# Minibinder design review: bacterial tRNA1(Val) (adenine(37)-N6)-methyltransferase

The target is bacterial tRNA1(Val) (adenine(37)-N6)-methyltransferase.

Target sequence: MSRFTFKQFHINQNSCAMKVGTDGILLGAWADVKHCKNILDMGCGTGLLALMLAQRTEENCQIQAVELDPIAAKQAQENINNSVWKNRIQLTQVDIQHFLQTTEQTFDLIVANPPYFEQGIACKNEERELARYTKQSHLNWLEWAATRLSENGRISFVLPYEAGKTLTKSTALFCIKQTNVITKIGKTPQRMLLTFAKQPEVLMQDQLVIYDADNQYTEAFIELTKDFYLKF

Starting minibinder: QLERKLIFPQGPATVELVVSKIGPRRLRVRVISTARPNPDERSSDSIEVLLEGARSLGVAEKGIAAARETLEELQRR

Predicted complex (target, then binder):
Amino acid sequence: MSRFTFKQFHINQNSCAMKVGTDGILLGAWADVKHCKNILDMGCGTGLLALMLAQRTEENCQIQAVELDPIAAKQAQENINNSVWKNRIQLTQVDIQHFLQTTEQTFDLIVANPPYFEQGIACKNEERELARYTKQSHLNWLEWAATRLSENGRISFVLPYEAGKTLTKSTALFCIKQTNVITKIGKTPQRMLLTFAKQPEVLMQDQLVIYDADNQYTEAFIELTKDFYLKF
Amino acid sequence: QLERKLIFPQGPATVELVVSKIGPRRLRVRVISTARPNPDERSSDSIEVLLEGARSLGVAEKGIAAARETLEELQRR
């Protein structure tokens, strides 16, 4: 049994193709939940983001979690049912685009840790076409999310660094927060945490370094994630 | 050491604040703008002193309010 234990909840993931990873934890801890009453977790996988956001929000905040894959959706439902927030998280097994087309709900925060094309490209001569297809997929997710975003709502993504840079240049939405994630001090960024809004606002940019030169977690990473990880 | 950059997307000149914490309540703000040949830099415990550079460059009140929130958050840490 594959189980990841946090301070206030557990994730069972023995049936899921996608396992708990740092990207989801970073986004779940980093996203701005201030004043949120309705949250959407797009492509929730094991339910990690939904559970993290439930921990960070008040009793009046309702969280919708959508997942297409029936095995992942079943696992997410079990993880939600085993938590103290089961009454605040609604899981729906559904295609994300279909859900957004049929729901009448709007959301104050929409989060996504969308799938990356990290599996090898089968055709070497088609690497550029696959990369272009991946870019269009992230933009589609952002545009679909925007159709159900409240006027002051936010959309937050975690992406590979270059994909994130490309998304910010391709979207008609306004990037208002960008955190470049550096695995170890001195290295180039590998991930980007992004928040988009419907209206132009001041853009806040910073960096998050996970490990210092001695391979210890930085104070910034510990402060961001301390309410979740059992130990460092 | 936390460092944040605030970029104001509108106005007759670009304005950028680079903000870092240099003591328990002391912040450093470097103001960079195409309207000013040299960056302005201030270090203070006073949020209003730190915002003077952005105000003098015509940053809209909404942008000043966002900057104030960021400075106050950093100062509290």
């Amino acid at each position: 049994m594959s189980r990841f234990t946090f301070k206030q909840f557990h994730i069972n993931q023995n049936s899921c193709a996608m396992k708990v990873g740092t990207d989801g934890i970073l986004l779940g801890a980093w996203a701005d939940v201030k004043h949120c009453k309705n949250i959407l977790d797009m492509g929730c996988g094991t339910g990690l983001l939904a559970l993290m956001l439930a921990q960070r929000t008040e009793e009046n905040c309702q969280i919708q979690a959508v997942e297409l894959d029936p095995i992942a959706a079943k696992q997410a439902q079990e993880n939600i049912n085993n938590s103290v927030w089961k009454n605040r998280i609604q899981l729906t097994q559904v295609d994300i685009q279909h859900f957004l087309q049929t729901t009448e709900q709007t959301f104050d925060l929409i989060v996504a840790n969308p799938p990356y094309f990290e599996q090898g490209i089968a055709c070497k001569n088609e690497e550029r076409e696959l990369a272009r297809y991946t870019k269009q997929s992230h933009l589609n997710w952002l545009e679909w999310a925007a159709t159900r975003l409240s006027e002051n709502g936010r959309i937050s993504f975690v992406l590979p660094y270059e994909a994130g840079k490309t998304l910010t240049k391709s979207t008609a939405l306004f990037c208002i927060k960008q955190t470049n994630v550096i695995t170890k001090i001195g290295k180039t960024p590998q991930r980007m945490l992004l928040t988009f809004a419907k209206q132009p606002e001041v853009l806040m940019q910073d960096q998050l370094v996970i490990y210092d030169a001695d391979n210890q977690y930085t104070e910034a990473f510990i402060e961001l994630t301390k309410d979740f990880y059992l130990k460092f | 050491q936390l460092e944040r950059k605030l970029i104001f997307p509108q106005g007759p000149a670009t304005v950028e604040l680079v903000v870092s914490k240099i003591g328990p309540r002391r912040l450093r703000v470097r103001v960079i703008s195409t309207a000013r040949p040299n960056p302005d830099e201030r270090s203070s415990d006073s949020i209003e002193v730190l915002l003077e550079g952005a105000r003098s460059l015509g940053v809209a009140e909404k942008g000043i309010a966002a900057a104030r929130e960021t400075l106050e958050e950093l100062q509290r840490r």

All structures and outcomes here are computational predictions, and none is an experimental measurement.

## 1. Phe8Asn

The predicted binding outlook for Phe8Asn is negative. In the parent sequence, Phe8 sits in the binder's first strand and rests against target Val202. With asparagine there, no reliable binding pose emerges. A small polar amide is probably a poor substitute for an aromatic ring beside a hydrophobic valine.

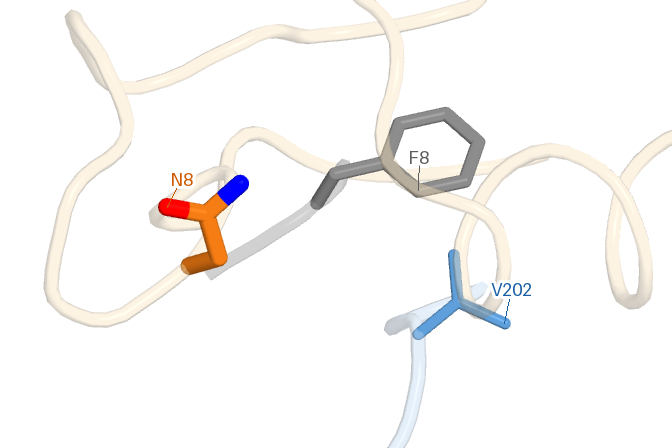
Phe8Asn overlaid on the parent's pose near Val202, with the old side chain in gray, the new one in orange and target residues in blue. Here and below, any dashes link polar atoms that lie close in one sampled model; only those that persist from model to model count as bonds in the text.

## 2. Lys5His

Predicted affinity for the Lys5His candidate goes down. Lys5, also in the first strand, forms a backbone-to-backbone hydrogen bond with target Gln205, while the candidate cannot be placed with confidence. Histidine could in principle make the same bond, so that contact does not explain the loss.

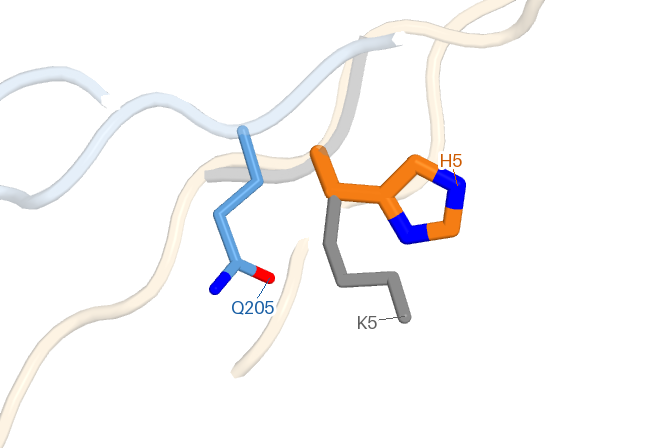
Lys5His overlaid on the parent's pose, beside target Gln205.

## 3. Glu3Pro

The Glu3Pro candidate is expected to bind less strongly than the parent sequence. Glu3 lies in the loop before the first strand and only grazes target Gln205 and Asp206. The candidate's pose is uncertain. Proline restricts the backbone and lacks an amide hydrogen, which may be awkward so close to a pairing strand.

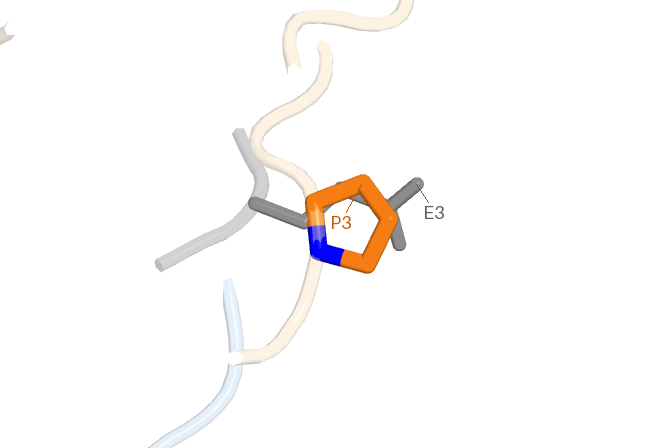
Glu3Pro overlaid on the parent's pose, with no target residue near enough to show.

## 4. Lys62Ala

With Lys62Ala, the modelled binder holds the target less firmly. Lys62, on the second helix, just brushes target Pro200, and shortening it leaves no dependable pose. So light a contact says little about the cause, though the lysine's reach or charge may matter.

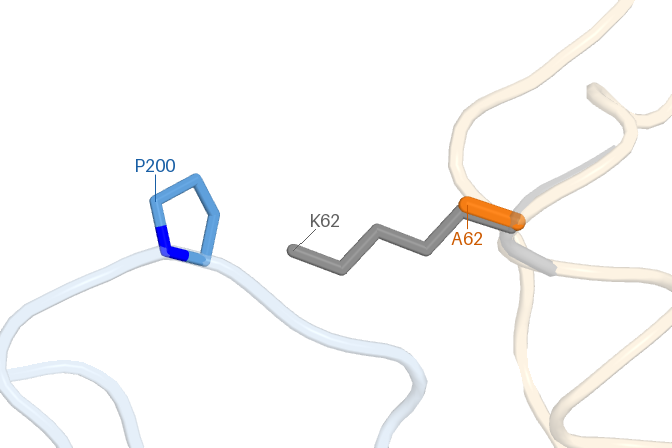
Lys62Ala overlaid on the parent's pose, beside target Pro200.

## 5. Ala66Leu

For Ala66Leu, the computed outlook is unfavorable. Ala66 faces target Val202 from the second helix and packs against it. Leucine looks like a natural partner for valine, yet the candidate has no well-defined pose. Its branched shape may fit this spot poorly.

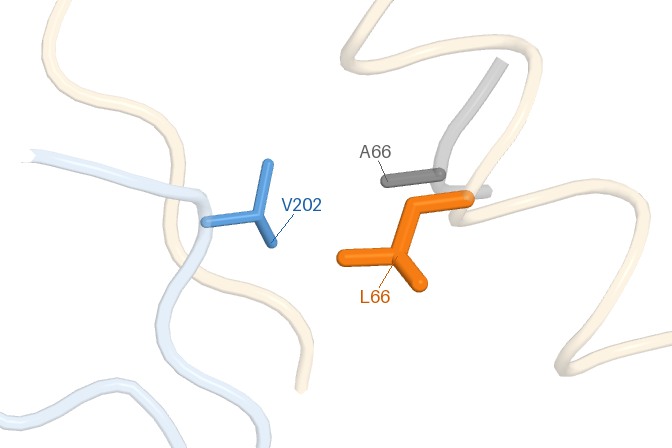
Ala66Leu, shown with target Val202.

## 6. Arg4Thr

Predicted affinity rises with Arg4Thr. In the first strand, Arg4 packs against target Met204 and Asp206 and forms a salt bridge with the aspartate. Thr4 keeps the packing with both and gives up the salt bridge, which is evidently dispensable. Threonine favors strand conformations and may steady the segment that pairs with the target. The edit is carried into the parent sequence.

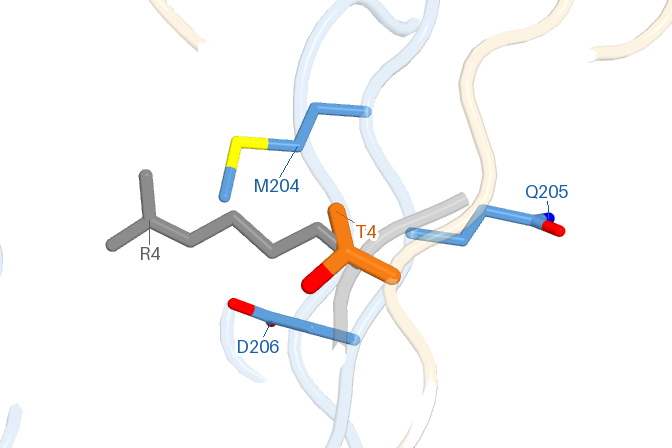
Arg4Thr, shown with target Met204, Gln205 and Asp206.

## 7. Arg30Glu

Arg30Glu is expected to bind far less strongly than the parent sequence. Arg30, in the third strand, has no persistent contact with the target, yet reversing its charge leaves the pose unresolved. The contacts offer no explanation; a disturbance of the binder's own fold or charge balance is possible.

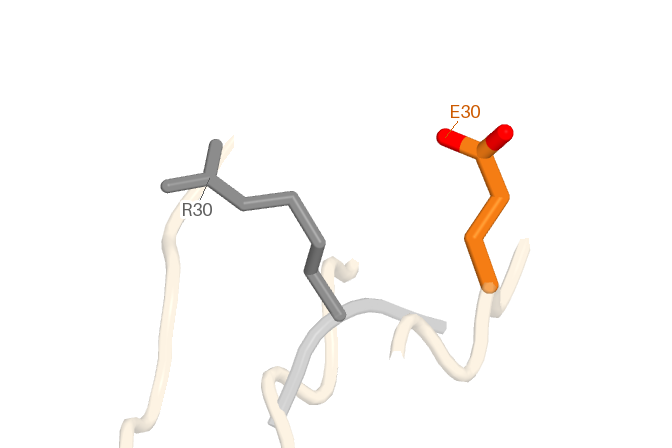
Arg30Glu overlaid on the parent's pose, with no target residue within drawing range.

## 8. Gly11Lys

With Gly11Lys, the binder is predicted to hold the target much more firmly. This position is in the loop after the first strand, and neither residue touches the target consistently, so the gain appears indirect. Replacing glycine may limit the loop's flexibility, or the added positive charge may help. The parent sequence now carries Arg4Thr/Gly11Lys.

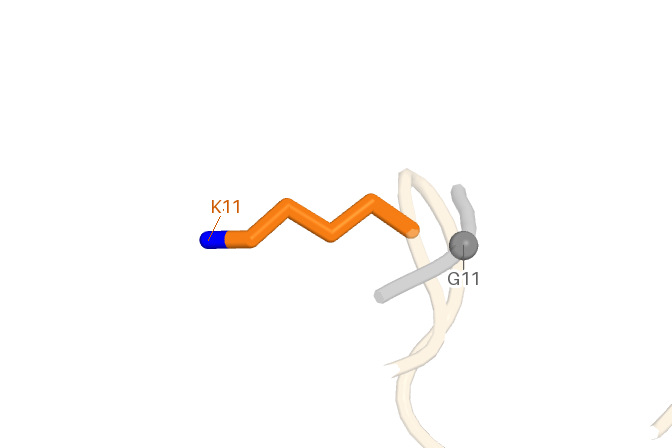
Gly11Lys, with no target residue close enough to appear.

## 9. Glu3Arg

The predicted outlook for Glu3Arg is strongly negative. In the current parent sequence, Glu3 lightly touches target Gln205, Asp206 and Gln207. Arginine might seem a good match for the aspartate, but no convincing pose results. Since proline also loses here, glutamate itself may contribute something that these faint contacts do not reveal.

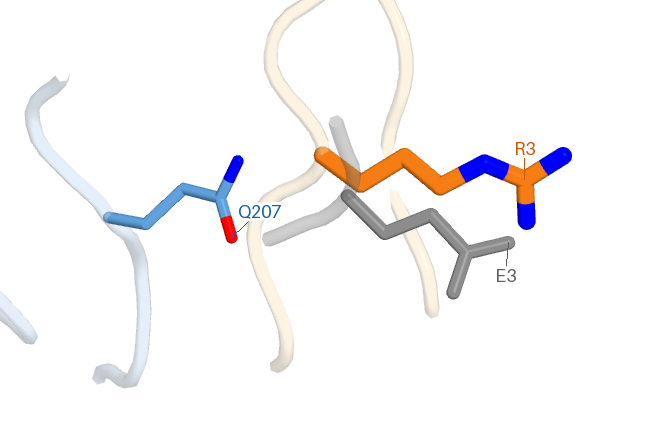
Glu3Arg, shown with target Gln207.

## 10. Ala66Tyr

Computed affinity goes up for Ala66Tyr. Whereas Ala66 packs only against target Val202, Tyr66 reaches Met204 as well. Its flat ring plausibly covers this hydrophobic surface in a way that branched leucine cannot, although leucine was tried on an earlier parent. The parent sequence becomes Arg4Thr/Gly11Lys/Ala66Tyr.

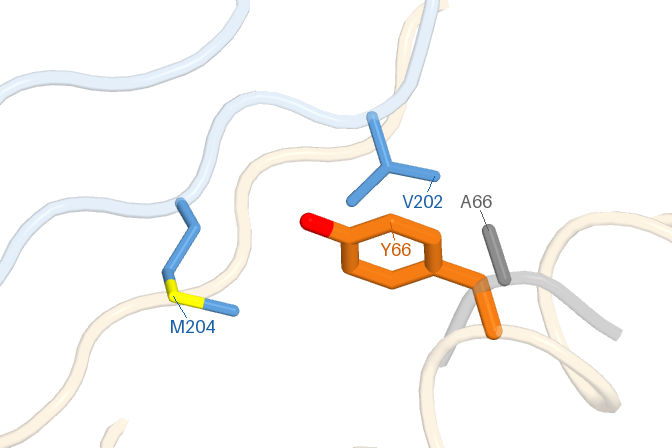
Ala66Tyr, shown with target Val202 and Met204.

## 11. Pro9Met

The Pro9Met candidate is expected to bind much more weakly than the parent sequence. Pro9 comes just after the first strand and nestles against the target's loop at Pro200, Glu201 and Val202. Methionine yields no reliable pose. It is hydrophobic but flexible, so proline's compact ring and fixed backbone are probably what suit this site.

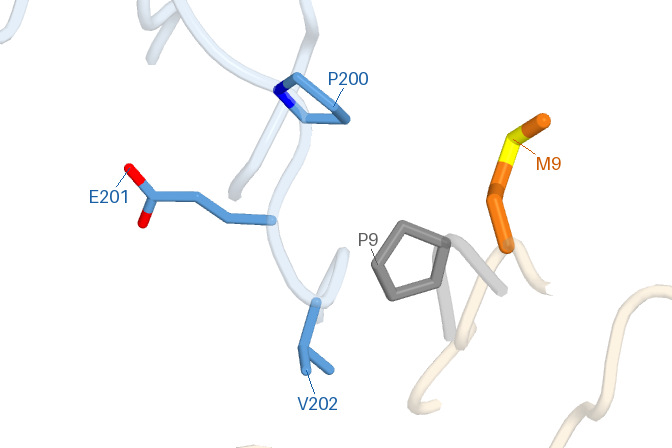
Pro9Met overlaid on the parent's pose, beside target Pro200, Glu201 and Val202.

## 12. Glu3Arg

With Glu3Arg, now on the parent containing Tyr66, the modelled hold on the target is far weaker. Glu3 here makes a backbone hydrogen bond to target Gln207, whereas Arg3 has no lasting contact. The binder shifts position, and Thr4 loses its packing against target Met204. Glutamate may help keep this end of the strand aligned, consistent with the earlier losses at this position.

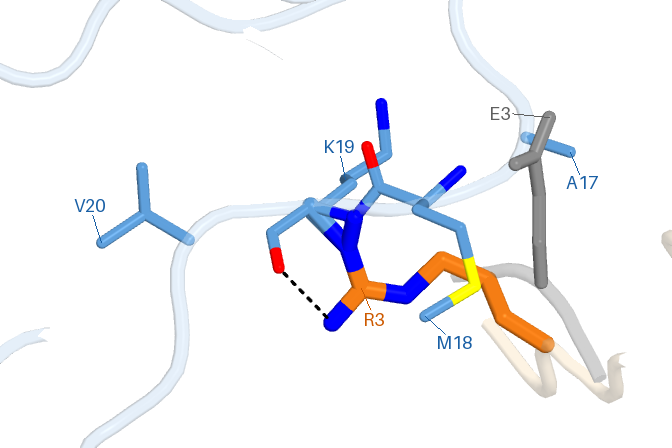
Glu3Arg with the old binder overlaid on the new pose, showing target Ala17, Met18, Lys19 and Val20.

## 13. Ile32Thr

For Ile32Thr, the computed outlook is sharply negative. Neither residue at this third-strand position makes steady contact with the target, but binder Pro9 loses its packing against target Val202. A smaller, more polar side chain may loosen the internal packing that positions the binding edge.

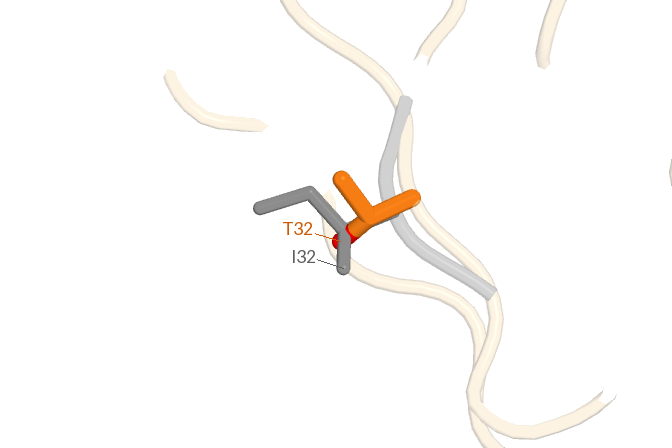
Ile32Thr, with no target residue near enough to show.

## 14. Arg55Tyr

Predicted affinity falls steeply with Arg55Tyr. Arg55 is on the first helix and does not regularly touch the target, and the candidate has no trustworthy pose. The contacts leave this unexplained, though the edit does remove a positive charge and a residue well suited to helices.

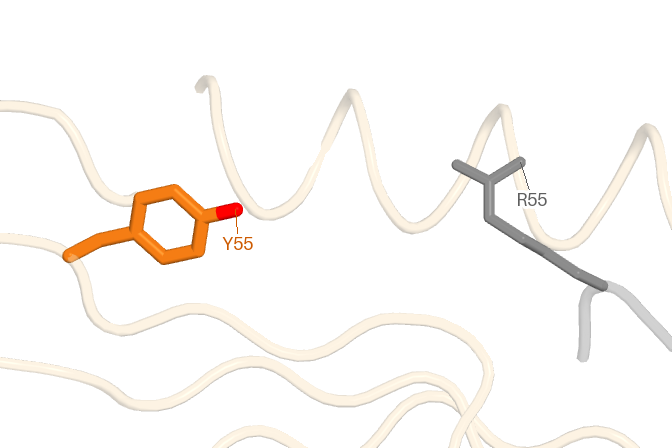
Arg55Tyr overlaid on the parent's pose, with no target residue within drawing range.

## 15. Leu2Thr

Leu2Thr is expected to bind far more weakly than the parent sequence. Leu2, in the binder's N-terminal loop, packs against target Gln207 and Val209. With threonine, the pose becomes uncertain. The shorter, more polar side chain probably cannot cover the valine and secure this end of the interface.

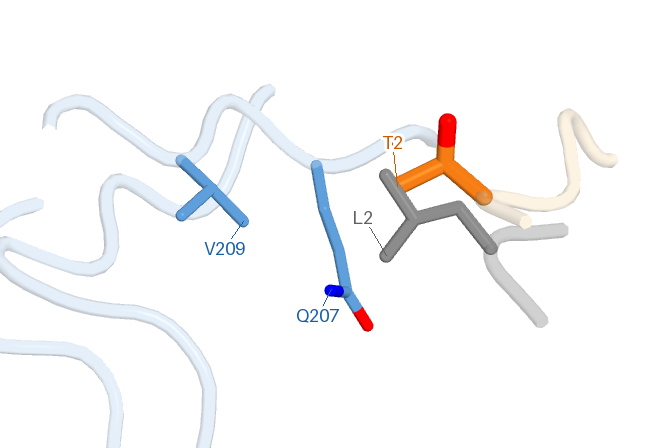
Leu2Thr, shown with target Gln207 and Val209.

## What the target wants from a binder

The best design is Arg4Thr/Gly11Lys/Ala66Tyr, which has a confidently modelled interface and is predicted to bind far better than the start.

Final sequence: QLETKLIFPQKPATVELVVSKIGPRRLRVRVISTARPNPDERSSDSIEVLLEGARSLGVAEKGIAYARETLEELQRR

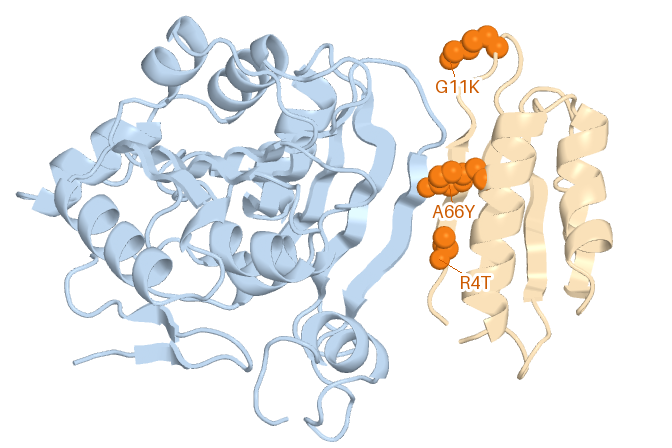
The whole final complex, with the target in pale blue, the binder in pale orange and side chains that differ from the start as orange spheres.

The predictions favor a binder that pairs a strand with the target's segment from Pro200 to Val209. Binder Lys5 and Ile7 make backbone hydrogen bonds with target Gln205 and Leu203, respectively, and Ile7 also packs against both. Target Val202 and Met204 form a hydrophobic patch: binder Leu6 and Tyr66 cover both, Phe8 meets Val202, and Thr4 and Thr70 meet Met204.

The preferred side chains are aromatic at binder positions 8 and 66, with lysine at 5 and threonine at 4, where no salt bridge to target Asp206 is needed. At one end, rigid Pro9 suits the target's loop. At the other, hydrophobic Leu2 covers target Val209, and Glu3 makes a backbone hydrogen bond to Gln207. Lysine is strongly favored over glycine at binder position 11, despite having no steady contact.

The predictions argue against small polar residues at binder positions 2 and 8, proline or arginine at 3, histidine at 5, methionine at 9 and leucine at 66. They also favor keeping binder Arg30, Ile32, Arg55 and Lys62, since the edits tried there cost predicted affinity even though these residues have little or no contact with the target.